Mutating a minibinder against D,D-heptose 1,7-bisphosphate phosphatase

The starting design is a 65-residue minibinder whose two helices lie against a mostly loop-built surface of D,D-heptose 1,7-bisphosphate phosphatase from Gammaproteobacteria. All structures and binding changes here are computed, and none is measured at the bench.

Target: MAPAAFLDRDGVINVDHGYVSRWEDFEFLPHVPEALLMLQKAGYQLIVISNQSGIGRGFYTEQDVEDLNQCIAHHLKKQLGIKITGFYHCPHHPTDALGDYLVKCECRKPAPGMILHAAQEHSIDLADSLLVGDKASDIEAGKAAGVGRLFYVSSRTDVDRSVDCFPVTSLRDVADRL

Starting binder: MSLEEFFKEFFEEMEEKMREYRELIKNAPSEEEKEKYKKEYHKEVKKYRAMARLAHKLGFPDLYN

Structure prediction before any mutation:
Amino acid sequence: MAPAAFLDRDGVINVDHGYVSRWEDFEFLPHVPEALLMLQKAGYQLIVISNQSGIGRGFYTEQDVEDLNQCIAHHLKKQLGIKITGFYHCPHHPTDALGDYLVKCECRKPAPGMILHAAQEHSIDLADSLLVGDKASDIEAGKAAGVGRLFYVSSRTDVDRSVDCFPVTSLRDVADRL
Amino acid sequence: MSLEEFFKEFFEEMEEKMREYRELIKNAPSEEEKEKYKKEYHKEVKKYRAMARLAHKLGFPDLYN
Repeated sequence: MAPAAFLDRDGVINVDHGYVSRWEDFEFLPHVPEALLMLQKAGYQLIVISNQSGIGRGFYTEQDVEDLNQCIAHHLKKQLGIKITGFYHCPHHPTDALGDYLVKCECRKPAPGMILHAAQEHSIDLADSLLVGDKASDIEAGKAAGVGRLFYVSSRTDVDRSVDCFPVTSLRDVADRL
Repeated sequence: MSLEEFFKEFFEEMEEKMREYRELIKNAPSEEEKEKYKKEYHKEVKKYRAMARLAHKLGFPDLYN
């Protein structure tokens, strides 16, 4: 089994413009491609884990998210030889969604379902893995899954940390600590 | 009223309105009526997304769902 870096998308990899669903709206945060390469060279499989309630809320589609993921993966591979092992998303919301998306599921963070599924699919050693998120729900999902190191990214240093985690200012900061 | 308070009130009101349309869609007695409510719902979605982008641009990224 190998370690992974479980990465939130919005606010960790890209600027969170609010329900980013298209490549033309996607903007990497500073030094993120370099940080991803550093994580890969350190032996981590790169796995993206995101809540995408915009699907369930009808803001964009499953296909929109899949198309964006393909653009991200293609760009990173072409520019720096970075391989994203997998993308996992949850389209559900327990109170604010259309049709069958209106459900309290096991995949929406803070539930650990996406992390556990990825770990099973890719034979990941969770205890030797890390997680990087910018919301309390990300950290809680990582803790519930048994991820060994939990990093909390904030552009605002005043964010309260109610969960045991390592505070950082960017994904590059995480990569520098390895 | 501050700009932050304006955004908070806007998103709260829009969430309530969108929730009302979701109930109308769920309980629609015919496919025609369901499609009518879906169209109205998506009009509100466009307003919501436009305001969310503006809130992010103006430094208030955490005020919406």

On the binder's first helix, E15 and R22 form salt bridges with target R57 and D96, respectively. Binder M18 joins V45, Y48 and R49 of the second helix around target F59. Binder Y41 reaches target R57 and L98, H56 meets target D16 and H17, and the tail residues Y64 and N65 lie by target Y19. This design is the first running best, and every mutation is in the binder.

Problem. What does R49E, a charge reversal on the second helix, do?

Solution. Predicted binding is essentially unchanged. Arginine packs on target F59 and hydrogen-bonds to S21 and the backbones of Y19 and F59. Glutamate only grazes Y19, while binder Y48 gains contact with that ring. Arginine's hydrogen bonds seem to bring little net benefit. The running best stays.

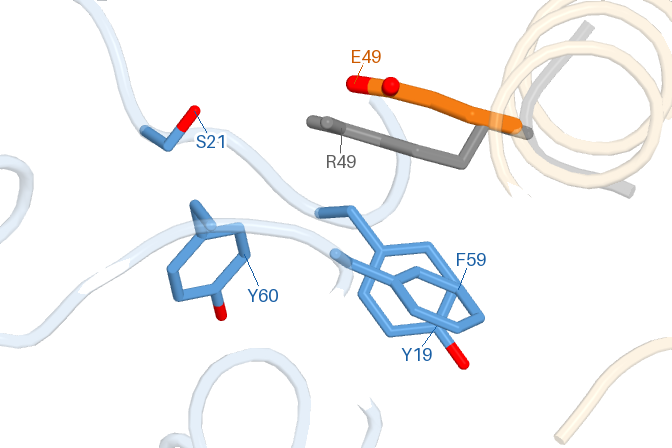
R49E near target Y19, S21, F59 and Y60, with the old side chain gray, the new one orange and target residues blue. In every panel, a dashed line is a polar contact in that particular model; a bond that most other predictions lack is treated as absent in the text.

Problem. How does an aromatic ring fare there, in R49F?

Solution. The design is predicted to bind worse and is dropped. It has no reliable placement, so no new contacts can be read. A rigid ring may fit poorly where the flexible arginine lies between target Y19 and F59.

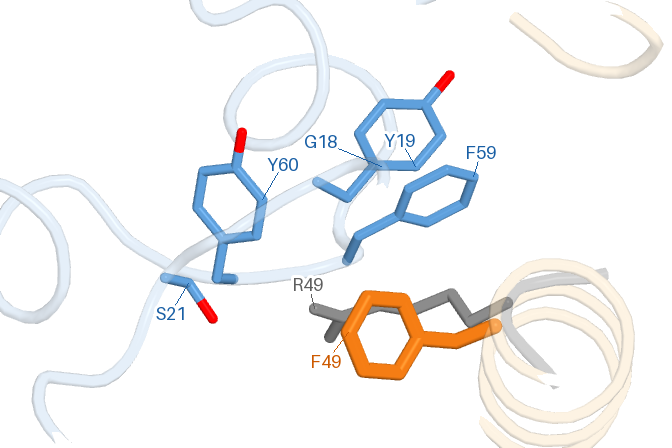
R49F with target G18, Y19, S21, F59 and Y60.

Problem. Next door, binder Y48 rests on target F59. What follows from Y48I?

Solution. Predicted binding is reduced, and tyrosine stays. The binder's position becomes uncertain. Isoleucine is shorter and branches near the backbone, so it may fail to replace the ring's broad surface.

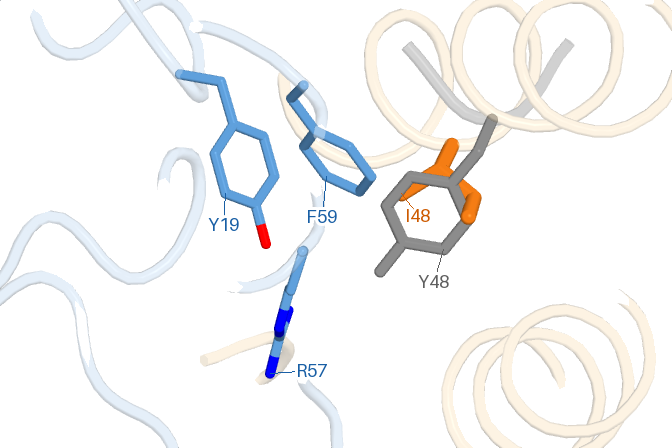
Y48I with target Y19, R57 and F59.

Problem. What if only the hydroxyl goes, in Y48F?

Solution. Predicted binding holds about level. Phenylalanine keeps the contact with target F59 and adds Y19, while binder R22 no longer sits near the like charge of target R57. The ring apparently matters more than its hydroxyl. With no clear gain, the mutation is not kept.

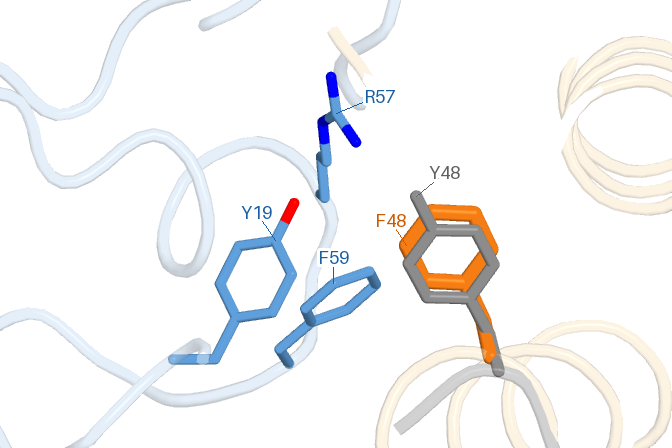
Y48F with target Y19, R57 and F59.

Problem. Back at position 49, what does R49L do?

Solution. The modelled interaction gets much stronger, and this becomes the running best. Leucine gives up arginine's hydrogen bonds and packs against both target Y19 and F59, although binder Y41 loses touch with target L98. A medium-sized aliphatic group probably suits these aromatic neighbours better than a charge or a bulky ring.

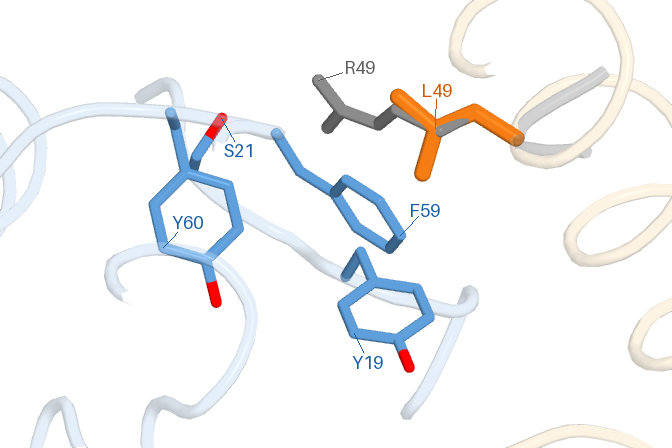
R49L with target Y19, S21, F59 and Y60.

Problem. What happens when N65A trims the binder's last residue?

Solution. This is predicted to weaken binding, so N65 remains. In the running best, asparagine lies against target R57, hydrogen-bonds to H93 and D96, and makes backbone hydrogen bonds with Y19 and R57. Alanine keeps only the bond to Y19. Binder Y41 regains target L98, but that seems not to offset the lost polar contacts.

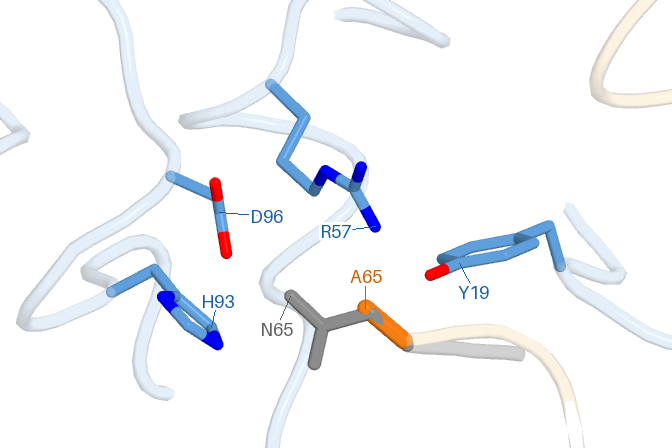
N65A with target Y19, R57, H93 and D96.

Problem. How do E15P and R53L, one on each helix, fare together?

Solution. Predicted binding falls sharply, and neither is kept. The design has no dependable pose. The mutations remove E15's salt bridge with target R57 and R53's hydrogen bond to the target G18 backbone, and proline tends to disrupt helices. Either change could be responsible.

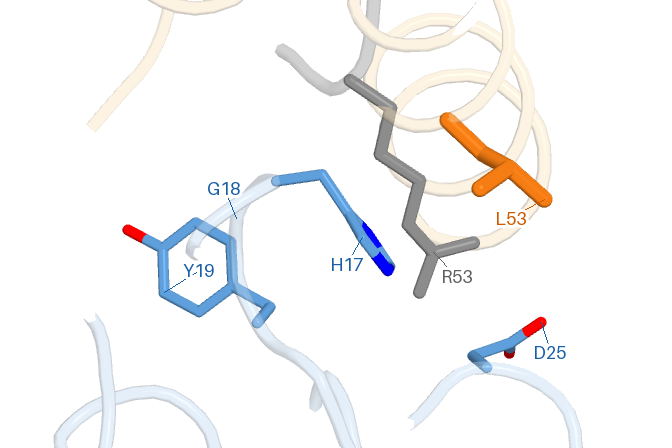
R53L with target H17, G18, Y19 and D25.

Problem. What comes of pairing K38L with H56K, both on the second helix?

Solution. Predicted binding is improved, and both enter the running best. Position 38 has no lasting target contact before or after. Histidine 56 packs on target D16 and H17 and hydrogen-bonds to the D16 backbone; lysine packs on D16, H17 and G18 and forms a salt bridge with D16. Elsewhere, binder Y41, H42 and R53 gain contacts with target L98, G58 and G18, respectively, while the tail loses some with Y19 and R57. The salt bridge is a plausible cause, but neither mutation is tested alone.

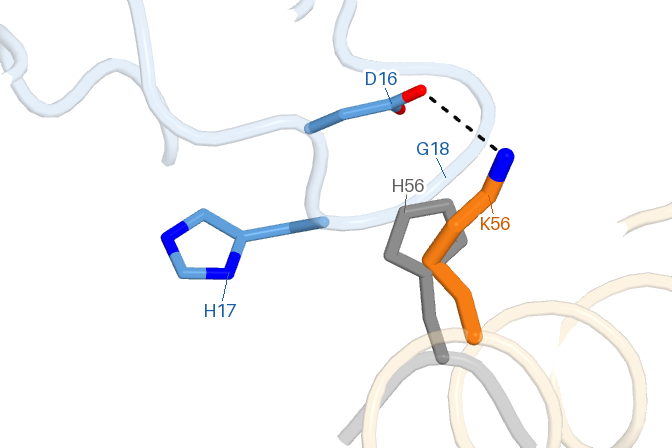
H56K with target D16, H17 and G18.

Problem. What is the effect of Y48M with N65Q?

Solution. The design is predicted to bind much worse and is set aside. Tyrosine 48 now touches target Y19 and F59, whereas methionine reaches only F59. Asparagine 65 contacts target Y19, S53 and R108, whereas glutamine just brushes D16, G18 and Y19. The binder also shifts, parting L49 from target Y19 and H42 from target G58. Losing the ring may matter, though the tail mutation could contribute.

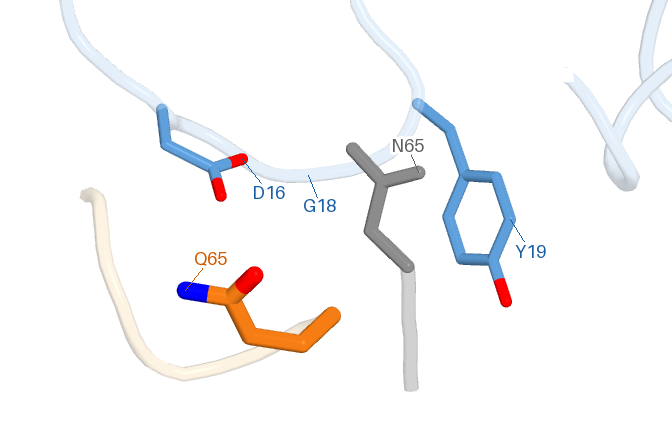
N65Q with target D16, G18 and Y19, the old binder laid onto the new pose.

Problem. Leucine replaces tyrosine in Y41L. With what result?

Solution. The modelled interaction gets much weaker, so Y41 stays. Tyrosine hydrogen-bonds to the backbone of target R57 and packs on L98, while the leucine design cannot be placed with confidence. Leucine lacks both the reach and the hydroxyl, and either may be needed.

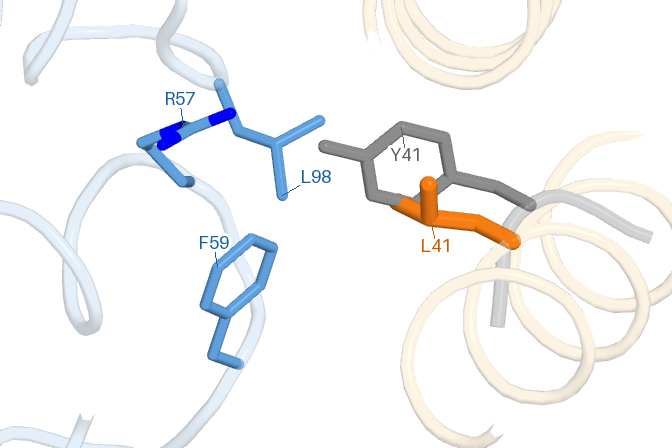
Y41L with target R57, F59 and L98.

Problem. And Y41W combined with R22E?

Solution. Predicted binding is greatly reduced, and both are discarded. No trustworthy pose emerges. Binder R22 lies along target D96, A97 and L98 and pairs with the charge of D96, which glutamate would likely repel. Tryptophan is larger than tyrosine and lacks its hydroxyl. Their separate effects are unknown.

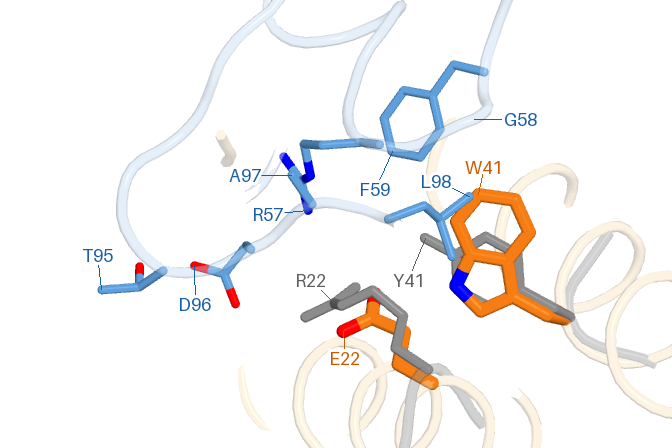
R22E and Y41W with target R57, F59, D96 and L98, the variant laid onto the earlier design's pose.

Problem. What does A52Y, a much larger side chain on the second helix, do?

Solution. It is predicted to strengthen binding and joins the running best. Alanine touches only target Y19, while tyrosine covers G18 too. Glycine has no side chain, which probably leaves room for a ring against the loop. The gain comes despite lost hydrogen bonds from binder D62 to target Y19 and from binder Y64 to target R57.

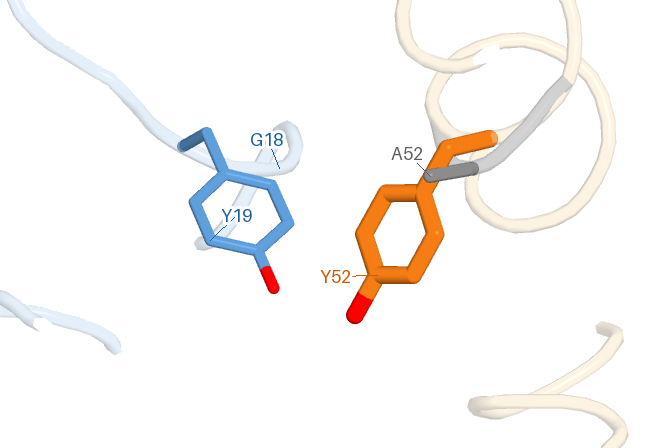
A52Y with target G18 and Y19.

Problem. How does N65H affect this design?

Solution. Predicted binding is about the same, and the running best stands. By now N65 has no consistent target contact, and histidine merely skims target Y19. The tail seems to matter less in this design than when alanine was tried.

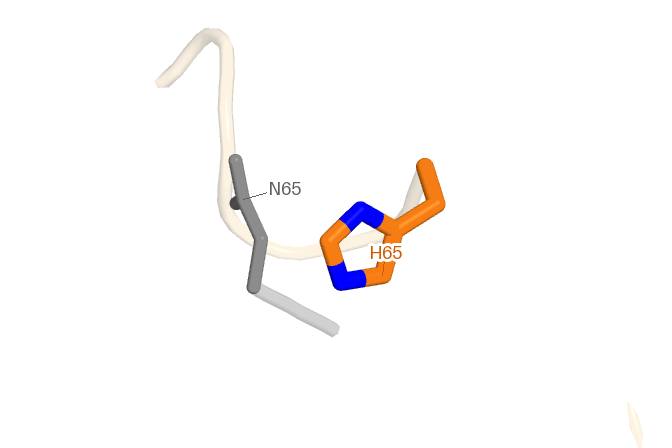
N65H, the old binder laid onto the new pose, with no target residue close enough to be drawn.

Problem. What follows from V45R together with R53Y?

Solution. The pair is predicted to weaken binding greatly and is not carried forward. Position 45 still packs on target F59, but now brings a charge to a nonpolar patch. Tyrosine 53 still touches target G18, but loses arginine's hydrogen bonds to the G18 and Y19 backbones. Both changes could be costly.

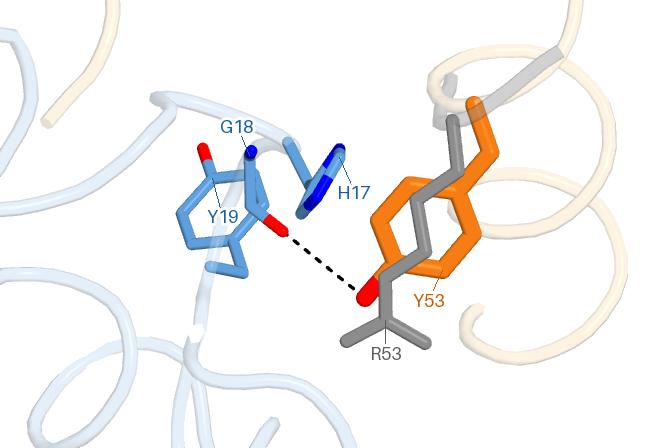
R53Y with target H17, G18 and Y19.

Problem. What about L49A with K56I?

Solution. Predicted binding drops steeply, and the running best is retained. Alanine 49 keeps target F59 but loses Y19. Isoleucine 56 has no charge to pair with target D16 and only lightly meets D16, H17 and G18. Lost packing and the lost salt bridge may each play a part.

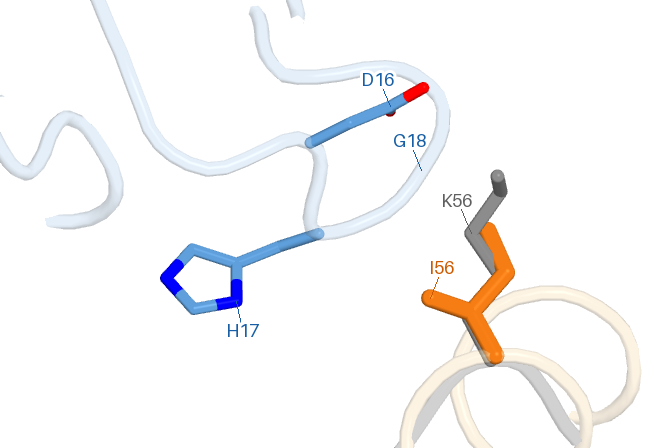
K56I with target D16, H17 and G18.

The best design overall carries K38L, R49L, A52Y and H56K. It has a confidently modelled interface and is predicted to bind far better than the start.

Final binder: MSLEEFFKEFFEEMEEKMREYRELIKNAPSEEEKEKYLKEYHKEVKKYLAMYRLAKKLGFPDLYN

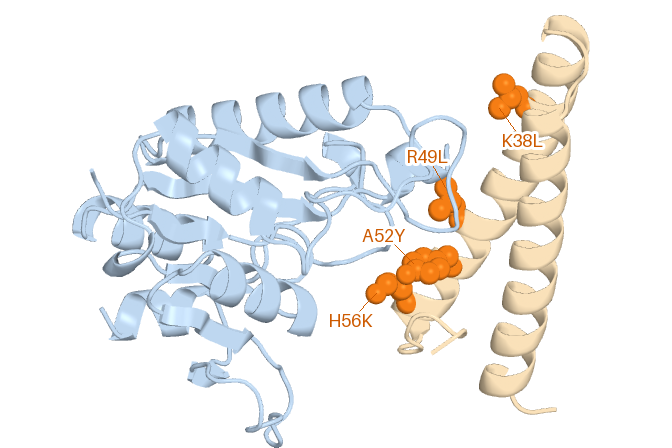
The final complex, with the target pale blue, the binder pale orange and the side chains that differ from the start as orange spheres.

For this target, the predictions favor nonpolar packing around its F59, Y19 and G18. On the binder, that means leucine at 49, tyrosine at 52 and an aromatic ring at 48, alongside M18 and V45. They also favor keeping binder Y41, which bonds to the target's R57 backbone and rests on its L98.

Around this patch, the favored design matches charges: binder E15 to target R57, R22 to target D96 and K56 to target D16, while binder R53 hydrogen-bonds to the target's G18 and Y19 backbones. The evidence for these is less direct, since they change only in paired mutations.

The predictions argue against phenylalanine at binder position 49, isoleucine at 48 and leucine at 41, and against alanine at 65 while the tail is engaged. More tentatively, they disfavor shrinking L49, placing proline in the first helix, adding charge at 45, or removing the charges that face the target's loops.